Engineer: The target is a Peptidase A2 domain-containing protein from Methanosarcinales: MGRLYRAIEVASGDRHAYTVGFIDTGADKSVMSRRLADSMGMELKGRIEMVSASGHLIVGQQAEVGVRTLADDMTADIEIGVTDELFDDEIDENGVEVIIGLDFLEEVNMKIEFR

The starting nanobody is: EVQLVESGGGVVQPGGSLRLSCAASGFDIRYYVLYWYRQAAGIERELIARINPAGFTNYVDSVKGRFTISRDNSENTMYLQMNSLRAEDTGLYYCAALNFQDSSVEGTKYWGQGTLVTVSS

Modelled complex:
């Protein structure tokens, strides 16, 4: 069984970037790398706590971001978690900067259901 | 048709520098993850550098601080600047590109033909 990836655009205010998103239906909340958020000048707010797959507590912040998948043009604005932990230092063949969770997936599914 | 063409390989003395280019045609590199691999004789091809669409880079430890991957989206070209070259850097250097735009689970990776780098005195 392969992992599901998408080329995506992320947008905050006047800034946007293209990157790779990993689709994780086991995650309730989407997260993005701190380095991407910083490069886009995003305002970080709040404090959130998440538990990694290995059971470690991860503390992060949040930001508002627009996310669009390029292949299927699914778009939603979400409050995304921002962390520097889930995005490993080791060389990553797929270059992932965003993990897309159920908050995004449910938002785009709600749009489809009303049609 | 997608094509990747490497250039810039050659013979260089230890401690020298080379800059490799990877010119792309048939697609826009802006949306792709781009890679440099190398293959020495008798060894499996190894990933040495990656740059994602947002511009973030990763390197294998053996080249960190000596090699720099970069991209120029306006010229549709990726580069590898190689400094402080050593004999063990000798090999065939390949560029590759990976796209997730077509909804495939694993994406499609495209490869160049390679350019030879020889480091010897």

Analyst: All structures and binding effects here are computed predictions, not laboratory measurements.

Engineer: Numbering each chain sequentially, binder F56 in CDR2 rests against target R35, L36 and E97. After F to S at position 56, does predicted binding go down?

Analyst: Yes, it goes down. Serine hydrogen-bonds to target E97 but loses the ring's packing, which probably matters more. F56 stays.

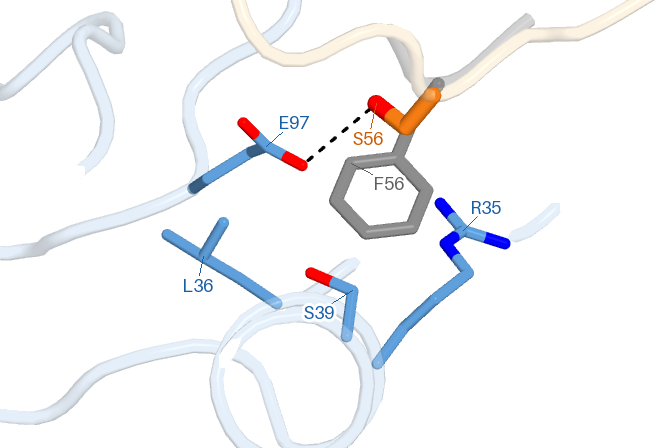
F to S at position 56, with the old side chain gray, the new one orange, and target R35, L36, S39 and E97 blue. Each close-up shows one of several predicted models, with close polar atoms joined by dashes; the text goes by what most predictions agree on, which may be fewer bonds.

Engineer: Assume D to N at position 102, where the CDR3 aspartate grazes target A71. Is binding predicted to drop?

Analyst: No, it's predicted to stay level. Asparagine is equally peripheral, so the charge seems unimportant. D102 stays.

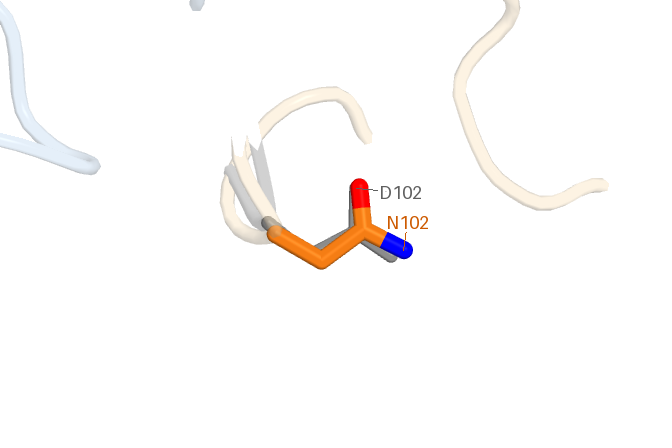
D to N at position 102, with no target residue close enough to draw.

Engineer: Does F to R at position 56, replacing the ring against target R35, L36 and E97, improve binding?

Analyst: No, predicted binding is far worse, with no reliable pose. Repulsion from target R35 is one possible cause.

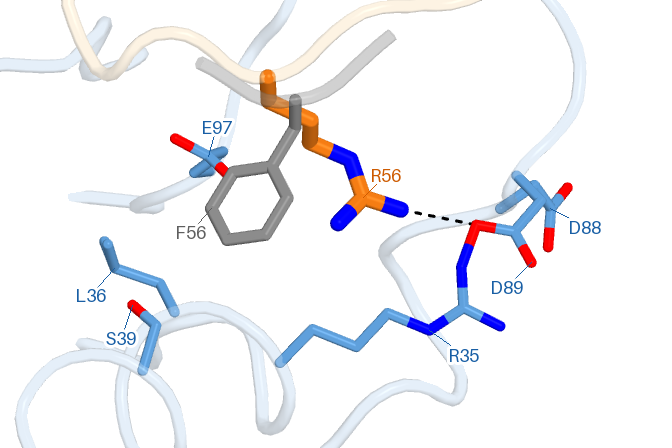
F to R at position 56, near target R35, L36, D89 and E97.

Engineer: With F to Y at position 56, on that same patch, does predicted binding fall?

Analyst: No, it stays level. Tyrosine loses target L36 but still lies against R35 and E97, which apparently suffices. F56 stays.

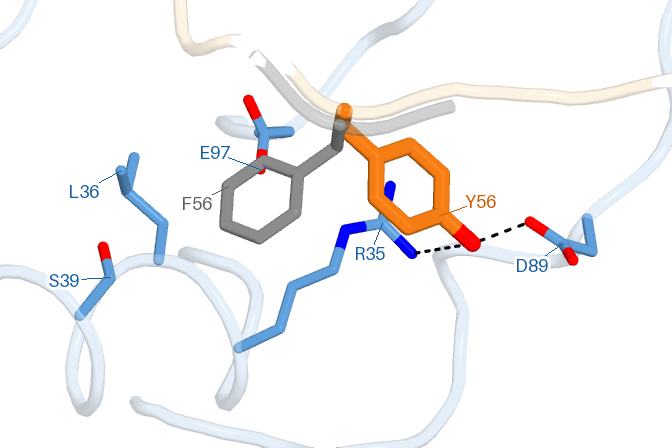
F to Y at position 56, near target R35, L36 and E97.

Engineer: Binder V105 in CDR3 contacts target G2. Assuming V to D at position 105, is binding predicted to drop?

Analyst: No, it's predicted to rise, and this becomes the working design. Aspartate only brushes target R3, L4, Y5 and R6, but the two arginines plausibly attract its negative charge.

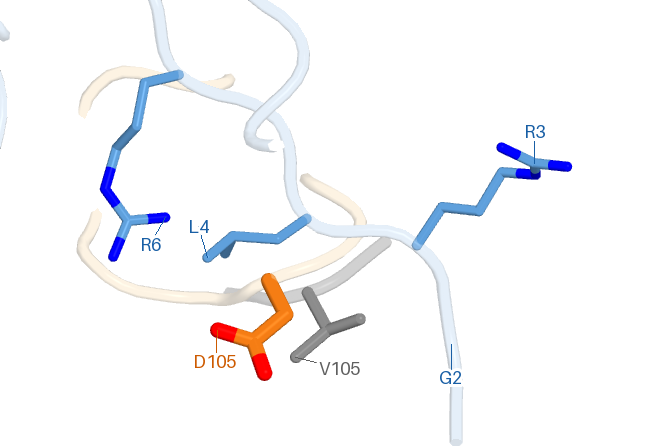
V to D at position 105, near target G2, R3, L4 and R6.

Engineer: Does F to D at position 56, where the ring meets target R35, L36 and E97, strengthen binding?

Analyst: No, predicted binding is much weaker, and the pose is uncertain. Lost packing and repulsion from target E97 could both contribute.

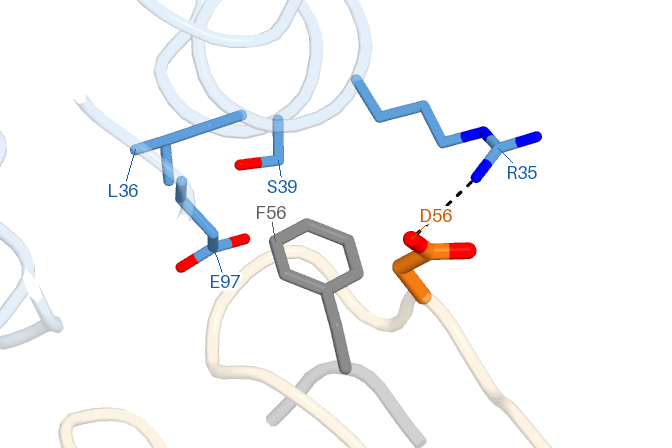
F to D at position 56, near target R35, L36 and E97.

Engineer: After F to N at position 56, facing those same residues, does predicted binding go down?

Analyst: No, it holds level. Asparagine packs against target R35 and E97 and hydrogen-bonds to E97, so a ring seems dispensable. The working design keeps F56.

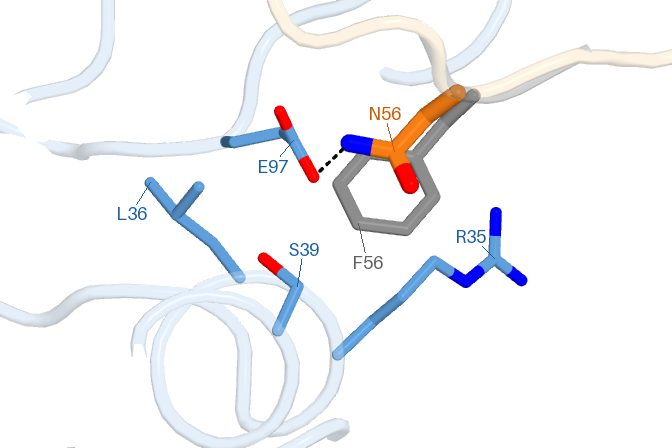
F to N at position 56, near target R35, L36 and E97.

Engineer: Binder N52 in CDR2 sits against target G95, hydrogen-bonding to its backbone and to E97. Assume N to I at position 52. Is a drop predicted?

Analyst: Yes, binding is predicted to drop. Isoleucine touches both residues, but its side chain cannot hydrogen-bond, which likely explains the loss. N52 stays.

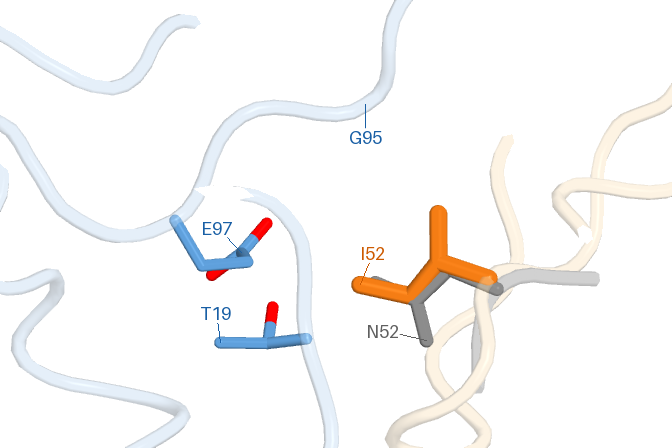
N to I at position 52, near target T19, G95 and E97.

Engineer: Binder Q101 in CDR3 skims target A7 and A71. Does Q to L at position 101 improve binding?

Analyst: Yes, predicted binding goes up, and the working design takes it. Leucine settles against target A7 and L70, a nonpolar patch that probably suits it better than an amide.

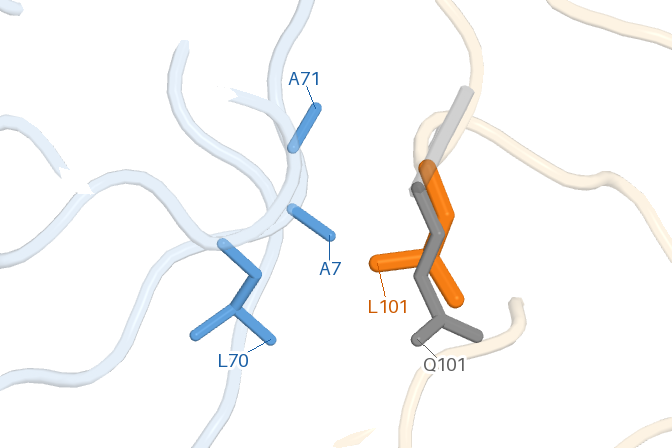
Q to L at position 101, near target A7, L70 and A71.

Engineer: After F to Q at position 56, against target R35, L36 and E97, does predicted binding fall?

Analyst: Yes, sharply. Without a dependable pose, contacts cannot explain why glutamine fares so much worse than the shorter asparagine.

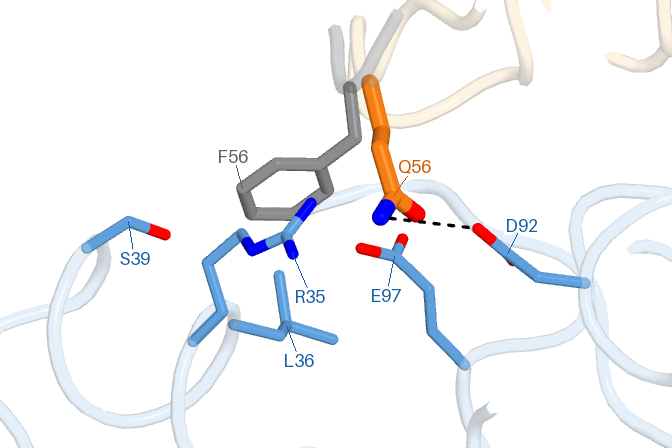
F to Q at position 56, near target R35, L36, D92 and E97.

Engineer: Binder A54 in CDR2 shares a backbone hydrogen bond with target Y18. Assuming A to G at position 54, is binding predicted to drop?

Analyst: Yes, it's predicted to drop steeply, so A54 stays. The bond survives, though binder P53 loses target V20 and binder F100 loses target N94, while contacts form with target E93. Glycine's flexibility may unsettle the loop, but the contacts give no clear explanation.

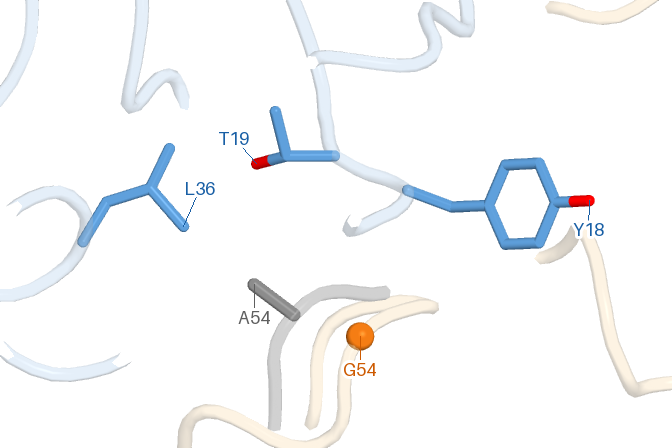
A to G at position 54, near target Y18, T19 and L36.

Engineer: Binder N58 in CDR2 hydrogen-bonds to target D89 and leans on D89 and I91. Does N to K at position 58 improve binding?

Analyst: Yes, predicted binding rises greatly, making this the working design. Lysine trades those contacts for a salt bridge with target D92, and binder Y35 and R50 gain hydrogen bonds to the target backbone. Positive charge likely complements this acidic stretch.

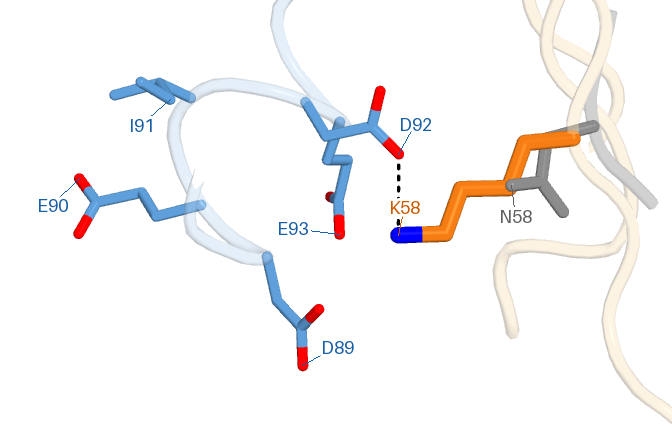
N to K at position 58, near target D89, E90, I91, D92 and E93.

Engineer: After K to R at position 58, replacing the lysine paired with target D92, does predicted binding go down?

Analyst: No, it stays level. Arginine bridges both target D89 and D92, suggesting that the charge matters more than an added partner. K58 stays.

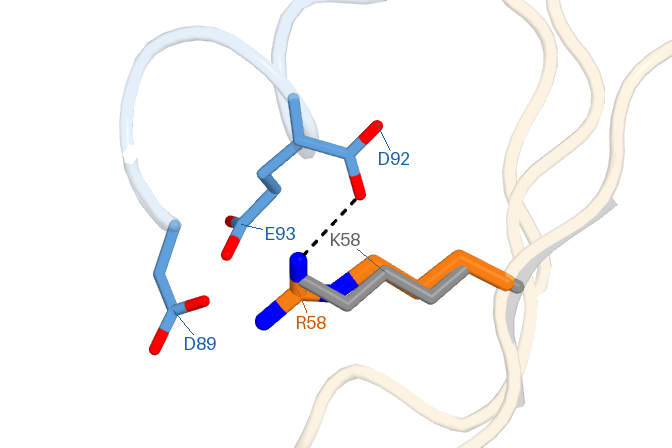
K to R at position 58, near target D89, D92 and E93.

Engineer: Binder V33 in CDR1 rests on target N94. Assume V to L at position 33. Is binding predicted to drop?

Analyst: Yes, a large drop is predicted. Leucine reaches target V20 and G95 as well as N94, while binder R50 loses its packing against target E93. The extra bulk may crowd the interface. V33 stays.

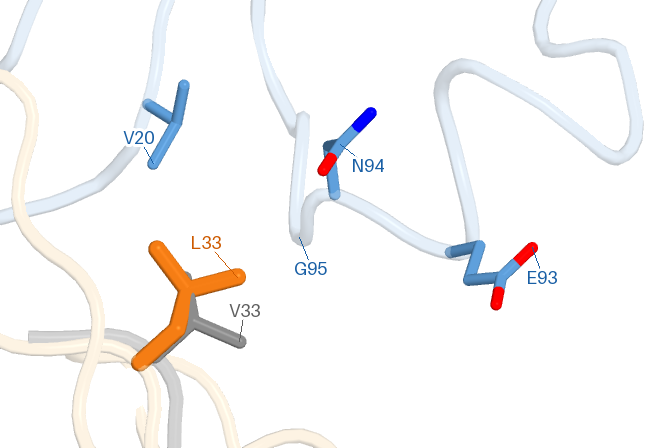
V to L at position 33, near target V20, E93, N94 and G95.

Engineer: Binder D105 now lies against target L4 and forms a salt bridge with R6. Does D to E at position 105 strengthen binding?

Analyst: No, predicted binding is about the same. Glutamate instead hydrogen-bonds to the backbone of target G2, so negative charge nearby may matter more than an exact pairing. D105 stays.

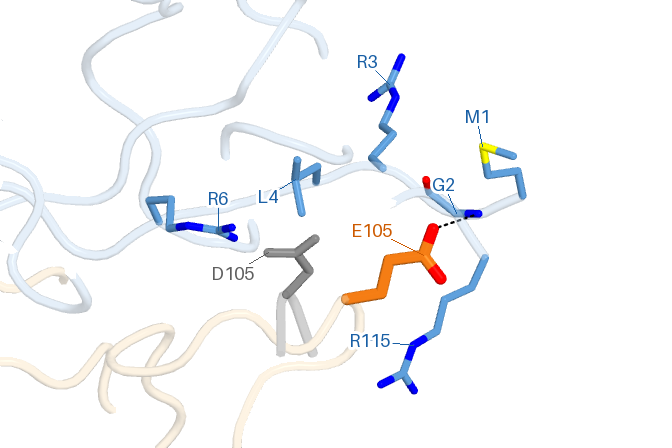
D to E at position 105, near target G2, R3, L4 and R6.

Engineer: With F to I at position 56, where the ring covers target R35, L36 and E97, does predicted binding fall?

Analyst: No, it holds level. Isoleucine keeps those contacts, so its nonpolar bulk apparently substitutes for the ring. F56 stays.

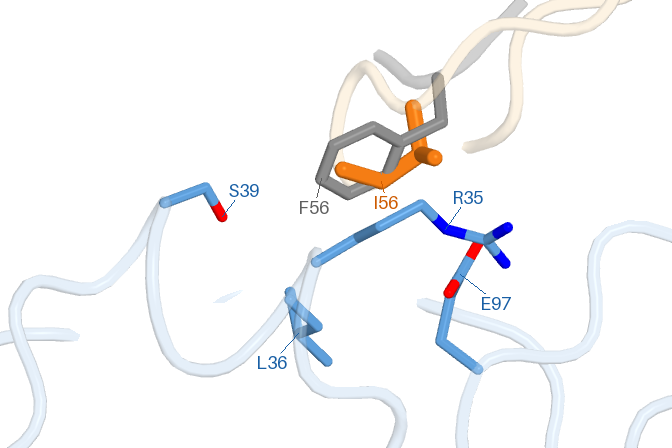
F to I at position 56, near target R35, L36 and E97.

Engineer: Assume L to I at position 101, where leucine meets target A7 and L70. Is binding predicted to drop?

Analyst: No, it's predicted to stay level. Isoleucine only grazes target A7 and A71, and binder F100 loses its backbone hydrogen bond to A7, so the contacts don't explain the tolerance. L101 stays.

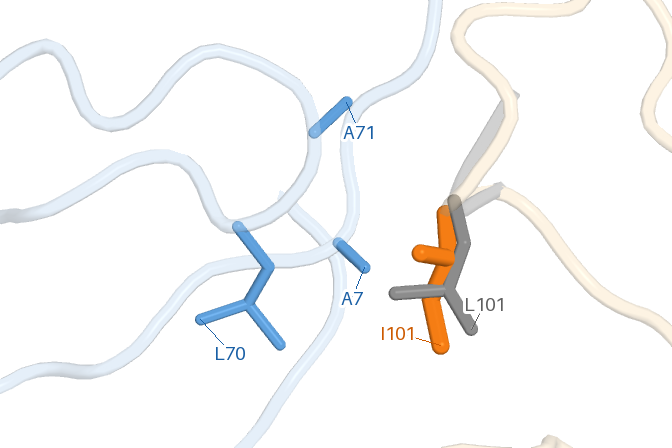
L to I at position 101, near target A7, L70 and A71.

Engineer: Which design ranks best overall?

Analyst: The one carrying V to D at position 105, Q to L at position 101 and N to K at position 58. It has a confidently modelled interface and is predicted to bind far better than the start: EVQLVESGGGVVQPGGSLRLSCAASGFDIRYYVLYWYRQAAGIERELIARINPAGFTKYVDSVKGRFTISRDNSENTMYLQMNSLRAEDTGLYYCAALNFLDSSDEGTKYWGQGTLVTVSS

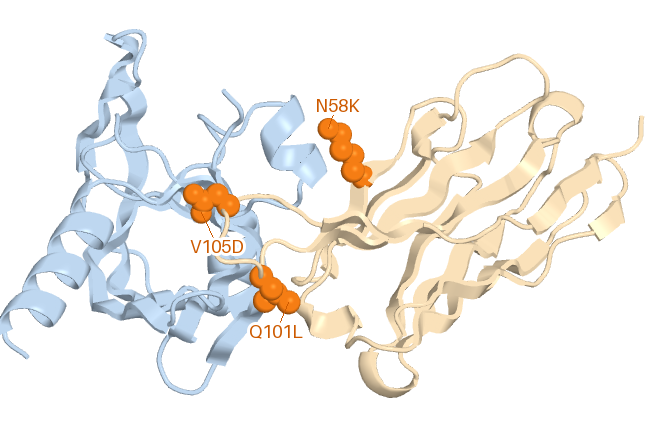
The final complex, with the target pale blue, the binder pale orange and side chains differing from the start as orange spheres.

Engineer: What does this target want from a binder?

Analyst: The predictions favor complementary charges: lysine or arginine at binder position 58 beside target D92, and aspartate or glutamate at 105 near the target's basic N-terminus. They also favor leucine or isoleucine at 101, by target A7.

At binder position 56, they favor side chains that pack against target R35 and E97, as F, Y, I and N do, and disfavor S and especially R, D and Q. They prefer binder N52 with its hydrogen bonds over isoleucine, A54 over glycine, and compact V33 over leucine, even though leucine touches more of the target.

Binder R30, Y31 and P53 against target Y18, Y35, L47 and R50 along the acidic stretch, and F100 against target Y5, R6, V20 and N94 complete the modelled interface, though no replacement tests their preferences.